# Nanobody mutations against an ArsR family regulator

The target is an ArsR family transcriptional regulator from an unclassified Geomicrobium.

Target sequence: MNPTAVFKALADDTRRQMIEMLRERNHSAGEFAAVFNMSKPSITNHLNILHGANLVYREKKGQYVIYSLNMTLLQEAMLWLQKMSKGDEQ

Starting nanobody, numbered sequentially along the chain: QVQLVESGGGLVQAGASLRLSCAASGSIDDDDSFVMGWYRQAPGKQRELVAAILNPIGFINYADSVKGRFTISRDRAKNMVYLQMNSLKPEDTAVYYCNFIRFGRRGDEESWGQGTQVTVSS

The predicted pose of the binder on its target:
Amino acid sequence: MNPTAVFKALADDTRRQMIEMLRERNHSAGEFAAVFNMSKPSITNHLNILHGANLVYREKKGQYVIYSLNMTLLQEAMLWLQKMSKGDEQ
Amino acid sequence: QVQLVESGGGLVQAGASLRLSCAASGSIDDDDSFVMGWYRQAPGKQRELVAAILNPIGFINYADSVKGRFTISRDRAKNMVYLQMNSLKPEDTAVYYCNFIRFGRRGDEESWGQGTQVTVSS
């Protein structure tokens, strides 16, 4: 886990909402664009930031590109914060 | 193709409430991925999103200008979407449009209603 990339990626309200949506199910860029009323390029920029932090996977399923949540990395970030909050030597 | 009909618009004074309704007709499967929502367009301005719901997860997005005052909701049994508008301001004066976008393997399907006028007087 790269903490700098992860916390930068989570510092945006739209990207946090995208994570919330991805917890429920996988989504395409089109679904995000429609619900947020944002252009496809704007949505893709957000998704690239999430992908660069390894918070999402990108998968082509037939004619669609589908995004899914990397729950393992999100859990690692939570554990890292827990250790920091308890004053652990690590 | 899904058809949409809005109702509930009118003339009200600032501070009043209105509830807009949108009746959706046609085949809508509760398992489908689609967005239903409300847009508005004031004279001389661009059409803007007011609120949207993403099916099936139920995620809701509001425009910043209406957060805390407007509430979008959906009645799945009746295929209705509502916009409860509280604490109305003159700035909310616009034609309000219902919108539907379904995401499918063969492309997206988009429908718009005819619009309903909301006028808020000072």

Every structure and outcome here comes from computational prediction, with nothing measured in an assay.

1. I101Y ranked far lower than the starting design. The isoleucine, in CDR3, had only grazed the target's A34, and with tyrosine the complex could not be modelled with confidence. So little contact was at stake that the likelier problem was finding room for a large ring.

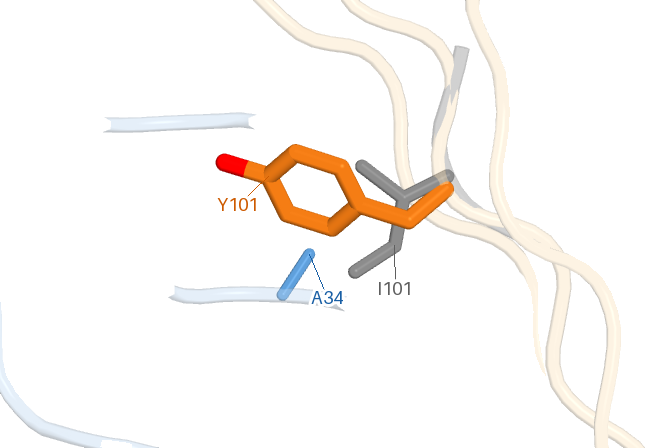
I101Y laid onto the earlier pose near the target's A34, with the old side chain gray, the new one orange and target residues blue. Each close-up shows one of several predicted models, with close polar atoms joined by dashes; the text goes by what most predictions agree on, which may be fewer bonds.

2. V35H/L54Y made the modelled interaction much weaker. The binder's V35 in CDR1 had rested against the target's A34 and V35, and L54 in CDR2 against that same target valine. The mutant had no reliable pose. Larger, more polar rings probably suited this small hydrophobic patch poorly, though either mutation could have been responsible.

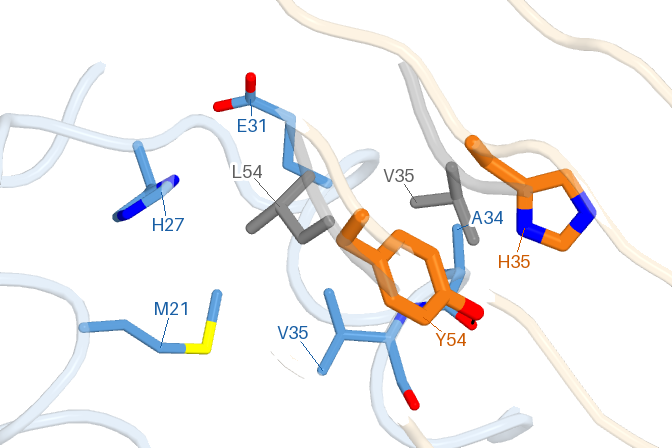
V35H/L54Y with the target's M21, H27, E31, A34 and V35.

3. G104T was predicted to be harmless but no improvement, and the starting design was kept. The backbone of this CDR3 glycine had hydrogen bonded to the target's Y64. Threonine made no consistent contact, while the binder's L54 gained packing against the target's E31, so the loss and gain may have offset each other.

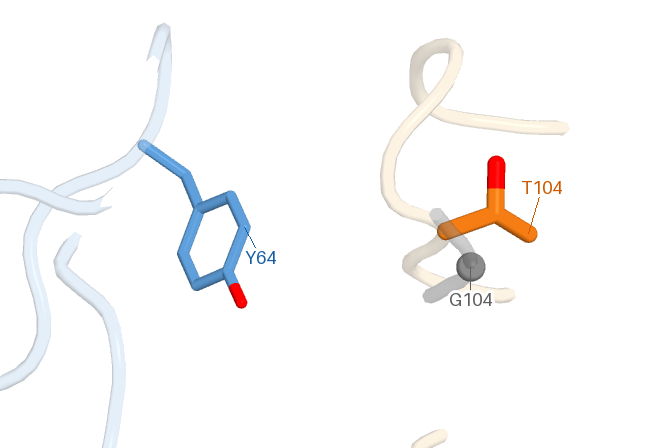
G104T beside the target's Y64.

4. F103L/G104D underperformed badly in silico. In CDR3, F103 had covered the target's helical G30, E31 and A34, and G104 had made its backbone hydrogen bond to the target's Y64. No dependable pose remained. Leucine lacks the flat ring and aspartate adds a charge, but their effects could not be separated.

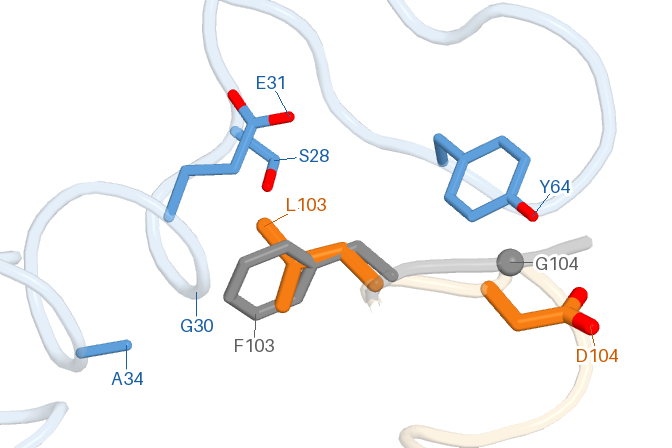
F103L/G104D laid onto the earlier pose, with the target's G30, E31, A34 and Y64.

5. I101Q left predicted affinity about the same and was not kept. Glutamine, like isoleucine, only brushed the target's A34. The position evidently accepted a flexible polar side chain, which fits the idea that tyrosine's bulk had been the trouble.

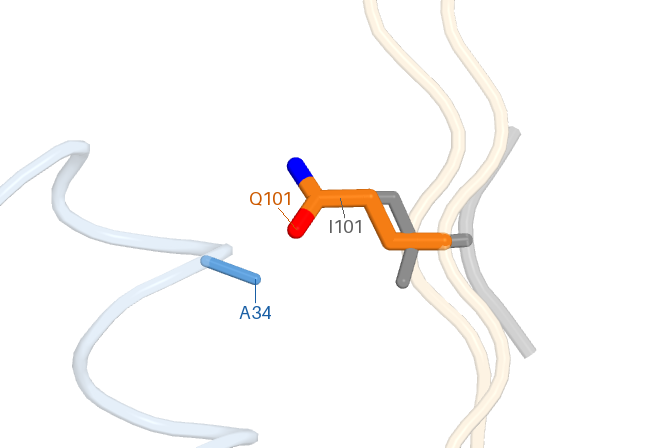
I101Q near the target's A34.

6. S33R/R106V increased predicted affinity and became the best design so far. S33 in CDR1 had hydrogen bonded to the target's E31. Arginine made a salt bridge there and reached a target loop, hydrogen bonding to the side chain and backbone of N26 and packing against R25 despite their like charges. The binder's I57 lost its own contact with that R25. In CDR3, R106 had skimmed the target's Y64, and valine made no lasting contact. The new contacts point to R33, although neither mutation was tested alone.

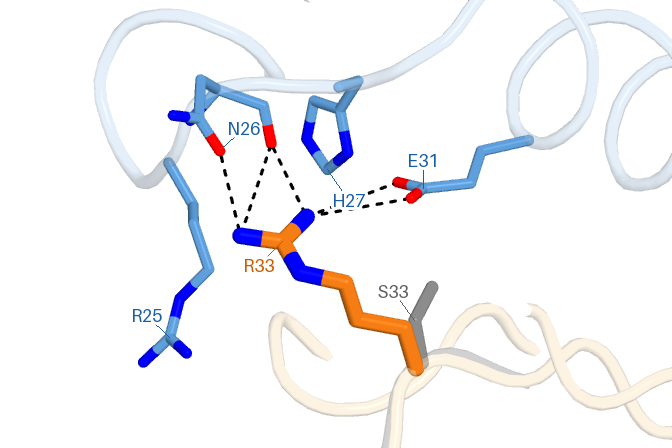
S33R with the target's R25, N26, H27 and E31.

7. R105E strengthened the modelled interaction and was carried forward. R105 in CDR3 had begun with a backbone hydrogen bond and packing at the target's Y64, but by now hardly reached it. Glutamate packed against the target's K61 and Y64 and made a backbone-to-backbone hydrogen bond with Q63. An acid is plausibly a better neighbour for that lysine than arginine was, though no salt bridge was seen.

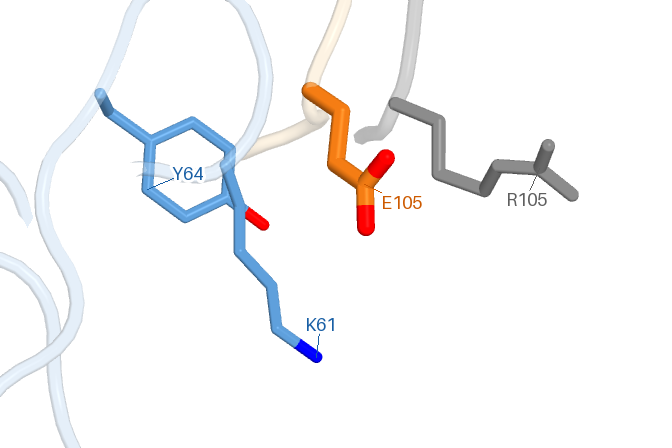
R105E with the target's K61 and Y64.

8. G104T ranked higher than the best design so far and was kept, although it had been neutral on the starting sequence. Glycine and threonine both made only glancing contact with the target's Y64, so the contacts did not explain the gain. Threonine may have steadied the altered CDR3, where glycine no longer had a hydrogen bond to lose.

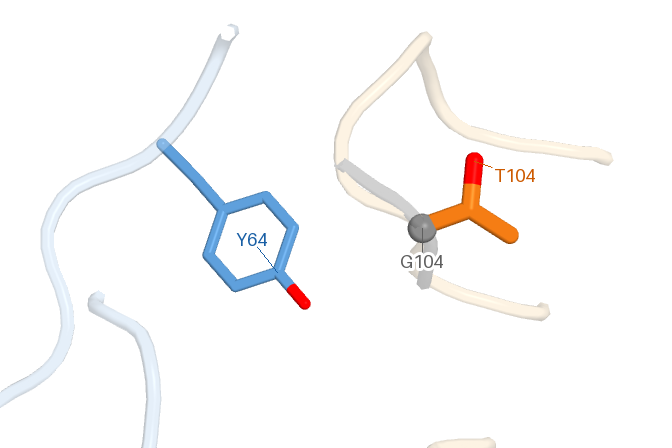
G104T next to the target's Y64.

9. P56Q made no real difference to the ranking and was dropped. The CDR2 proline had leaned on the target's R25, and glutamine kept that packing and added a hydrogen bond to it. A bond to a flexible loop arginine may be worth little, or may only have repaid the loss of proline's rigidity.

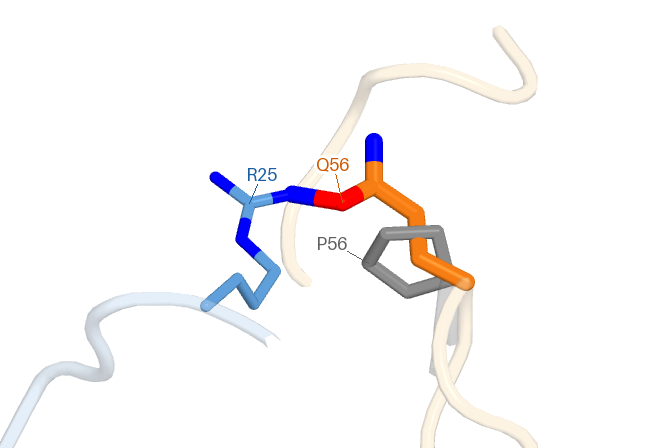
P56Q against the target's R25.

10. G107E was neutral in silico and was not retained. Both residues at this CDR3 position lay at the fringe of the target's Q63. The binder's T104 backbone and D108 gained hydrogen bonds to that glutamine, but these brought no predicted benefit.

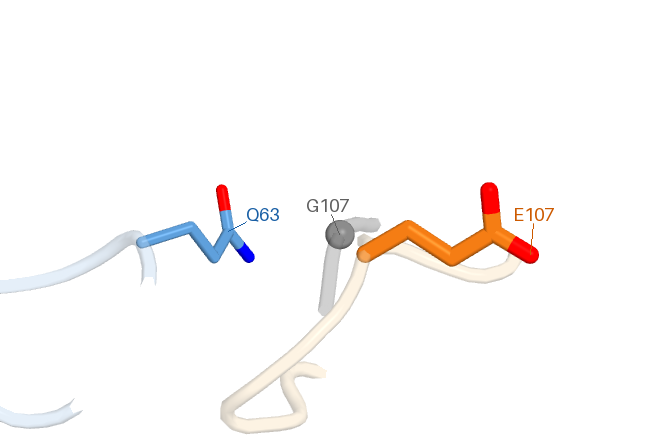
G107E near the target's Q63.

11. F103R sharply decreased predicted affinity. The phenylalanine's packing on the target's G30, E31 and A34 gave way to an uncertain pose. Arginine might seem a natural partner for E31, but glycine and alanine leave a flat stretch of helix that probably favors a nonpolar ring.

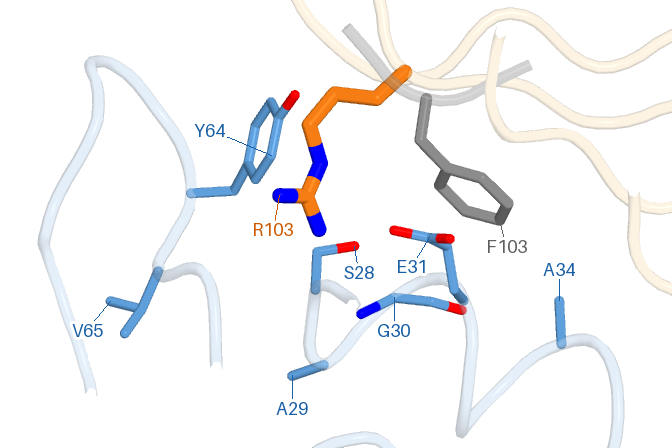
F103R laid onto the earlier pose, with the target's G30, E31, A34 and Y64.

12. F103H was predicted to be very harmful. Histidine kept a ring where phenylalanine had covered the target's G30, E31 and A34, yet the binder could not be placed reliably. Aromatic character alone seemed insufficient, with size and hydrophobicity likely to matter too.

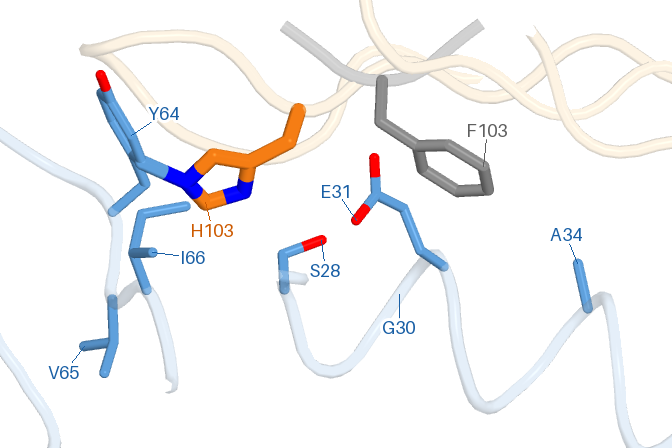
F103H with the target's G30, E31, A34 and Y64.

13. N61Y ranked far below the best design so far. The CDR2 asparagine had packed against the target's V35 and hydrogen bonded to its backbone, and tyrosine left no trustworthy pose. A short amide is well suited to reaching backbone near a helix end, and the much longer tyrosine probably could not fit the same way.

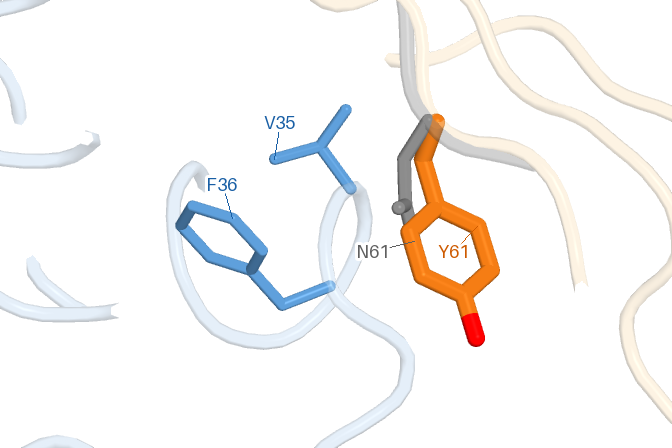
N61Y laid onto the earlier pose, with the target's V35 and F36.

14. R33Y/I57L greatly weakened the modelled interaction. R33 had linked the target's N26 and E31, while I57 in CDR2 had nestled against the target's M21, E24 and H27. The mutant's pose was unresolved. Tyrosine cannot make the salt bridge and leucine branches differently from isoleucine, so either change may have contributed.

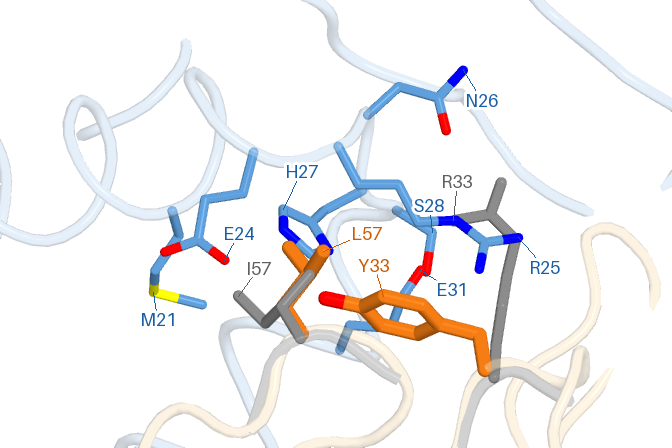
R33Y/I57L laid onto the earlier pose, with the target's M21, E24, N26, H27 and E31.

15. T104W/V106E underperformed the best design so far in silico. Before and after, position 104 made marginal contact with the target's Y64, and position 106 with its Q63. The binder's framework Y39 regained a hydrogen bond to the target's N37, but E105 lost its packing on the target's K61. Added bulk or charge on either side of E105 may have shifted it.

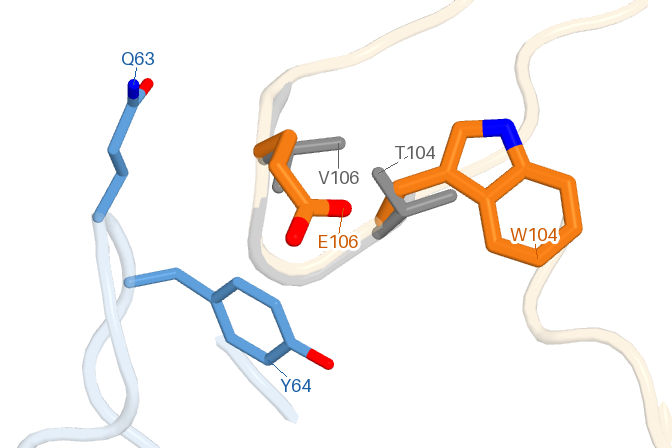
T104W/V106E with the target's Q63 and Y64.

16. I101Q, neutral on the starting sequence, now increased predicted affinity and joined the best design so far. Once again both side chains only just reached the target's A34, leaving no direct contact to account for the result. The benefit apparently depended on the mutations adopted in between.

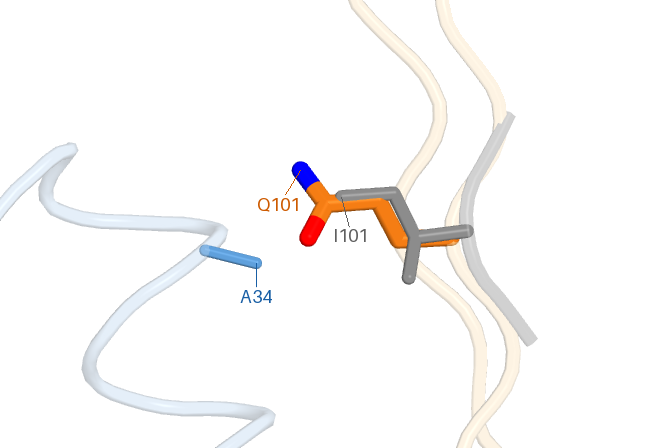
I101Q beside the target's A34.

17. D29S left the modelled interaction essentially unchanged and was set aside. Neither aspartate nor serine at this CDR1 position held a contact with the target, so the charge was probably too distant to matter.

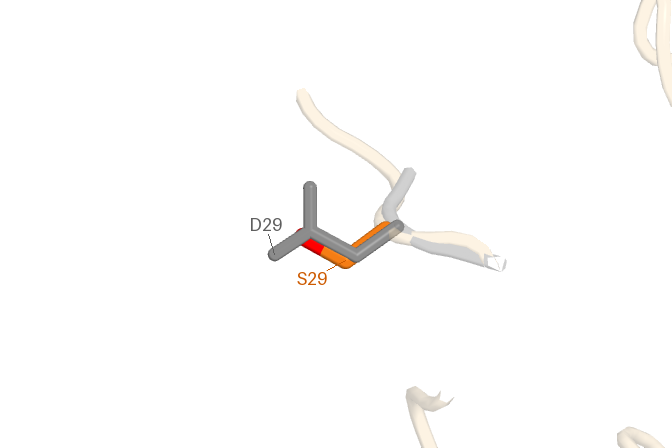
D29S, with no target residue close enough to draw.

18. L54V/F103E ranked much lower. L54 had packed against the target's E31 and V35, whereas valine met its M21 and V35. E103 gave up phenylalanine's packing for hydrogen bonds to the target's S28 and G30 backbone, a salt bridge with K40 and contact with Y64. The binder's D108 also paired with K40 and Q101 packed on the target's A34, while R33 lost a hydrogen bond it had acquired to the target's Y64. The new contacts did not compensate. Losing F103 is the likelier cause, given the earlier mutants, but L54V was never tested alone.

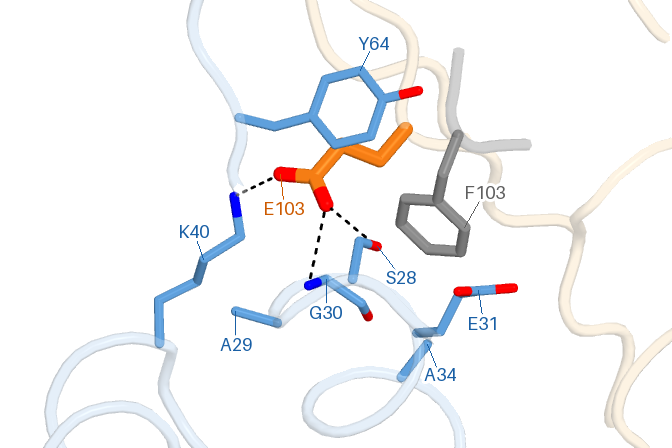
F103E with the target's S28, G30, E31, A34, K40 and Y64.

19. D30S had no appreciable effect on predicted affinity and was not adopted. Like its CDR1 neighbour, this position stayed out of regular contact with the target as either aspartate or serine.

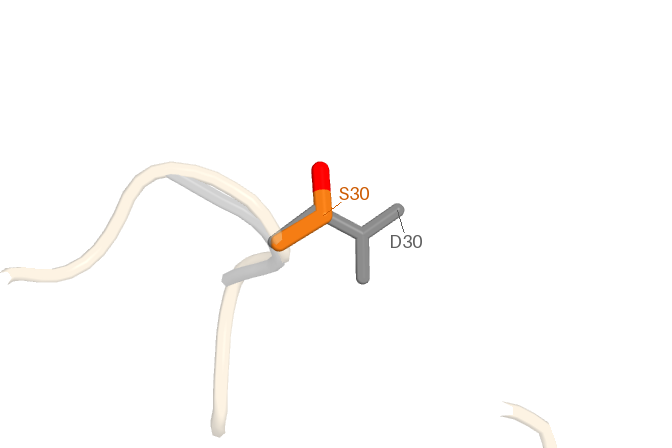
D30S, with no target residue near enough to show.

The best design overall was mutant 16, carrying S33R/I101Q/G104T/R105E/R106V. It ranked far higher than the start and had a confidently predicted interface.

Final sequence: QVQLVESGGGLVQAGASLRLSCAASGSIDDDDRFVMGWYRQAPGKQRELVAAILNPIGFINYADSVKGRFTISRDRAKNMVYLQMNSLKPEDTAVYYCNFQRFTEVGDEESWGQGTQVTVSS

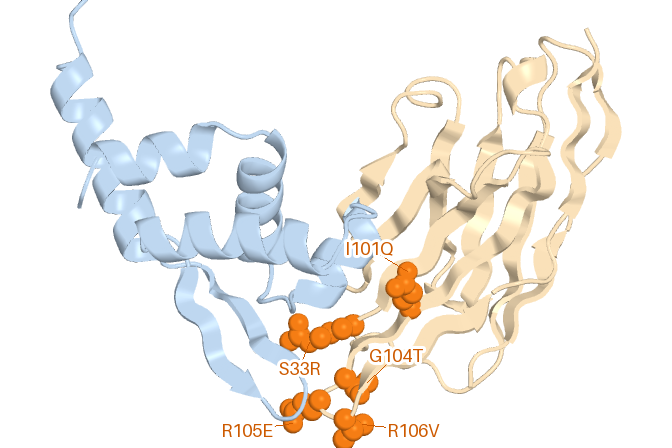
The final complex, with the target pale blue, the binder pale orange and the mutated side chains as orange spheres.

Against this target, the predictions favor close nonpolar packing on the helical surface. The clearest preference is for phenylalanine at binder position 103, over the target's G30, E31 and A34. The binder's V35, A52 and L54 surround the target's V35, and a short amide at binder position 61 reaches that valine's backbone. The binder's I57 and F59 cover the area around the target's M21, although F59 and A52 were never varied.

Around this core, the predictions favor a long basic side chain at binder position 33, spanning the target's N26 and E31, and glutamate at binder position 105, beside the target's K61 and Y64. Threonine at 104 and glutamine at 101 were predicted to help only once other mutations were in place. The changes to avoid are replacing F103, putting tyrosine at 61 or 101 and, less certainly, putting rings at 35 and 54 or adding bulk and charge on either side of E105. Extra hydrogen bonds at the rim and removal of either acid at binder positions 29 and 30 offered no predicted gain.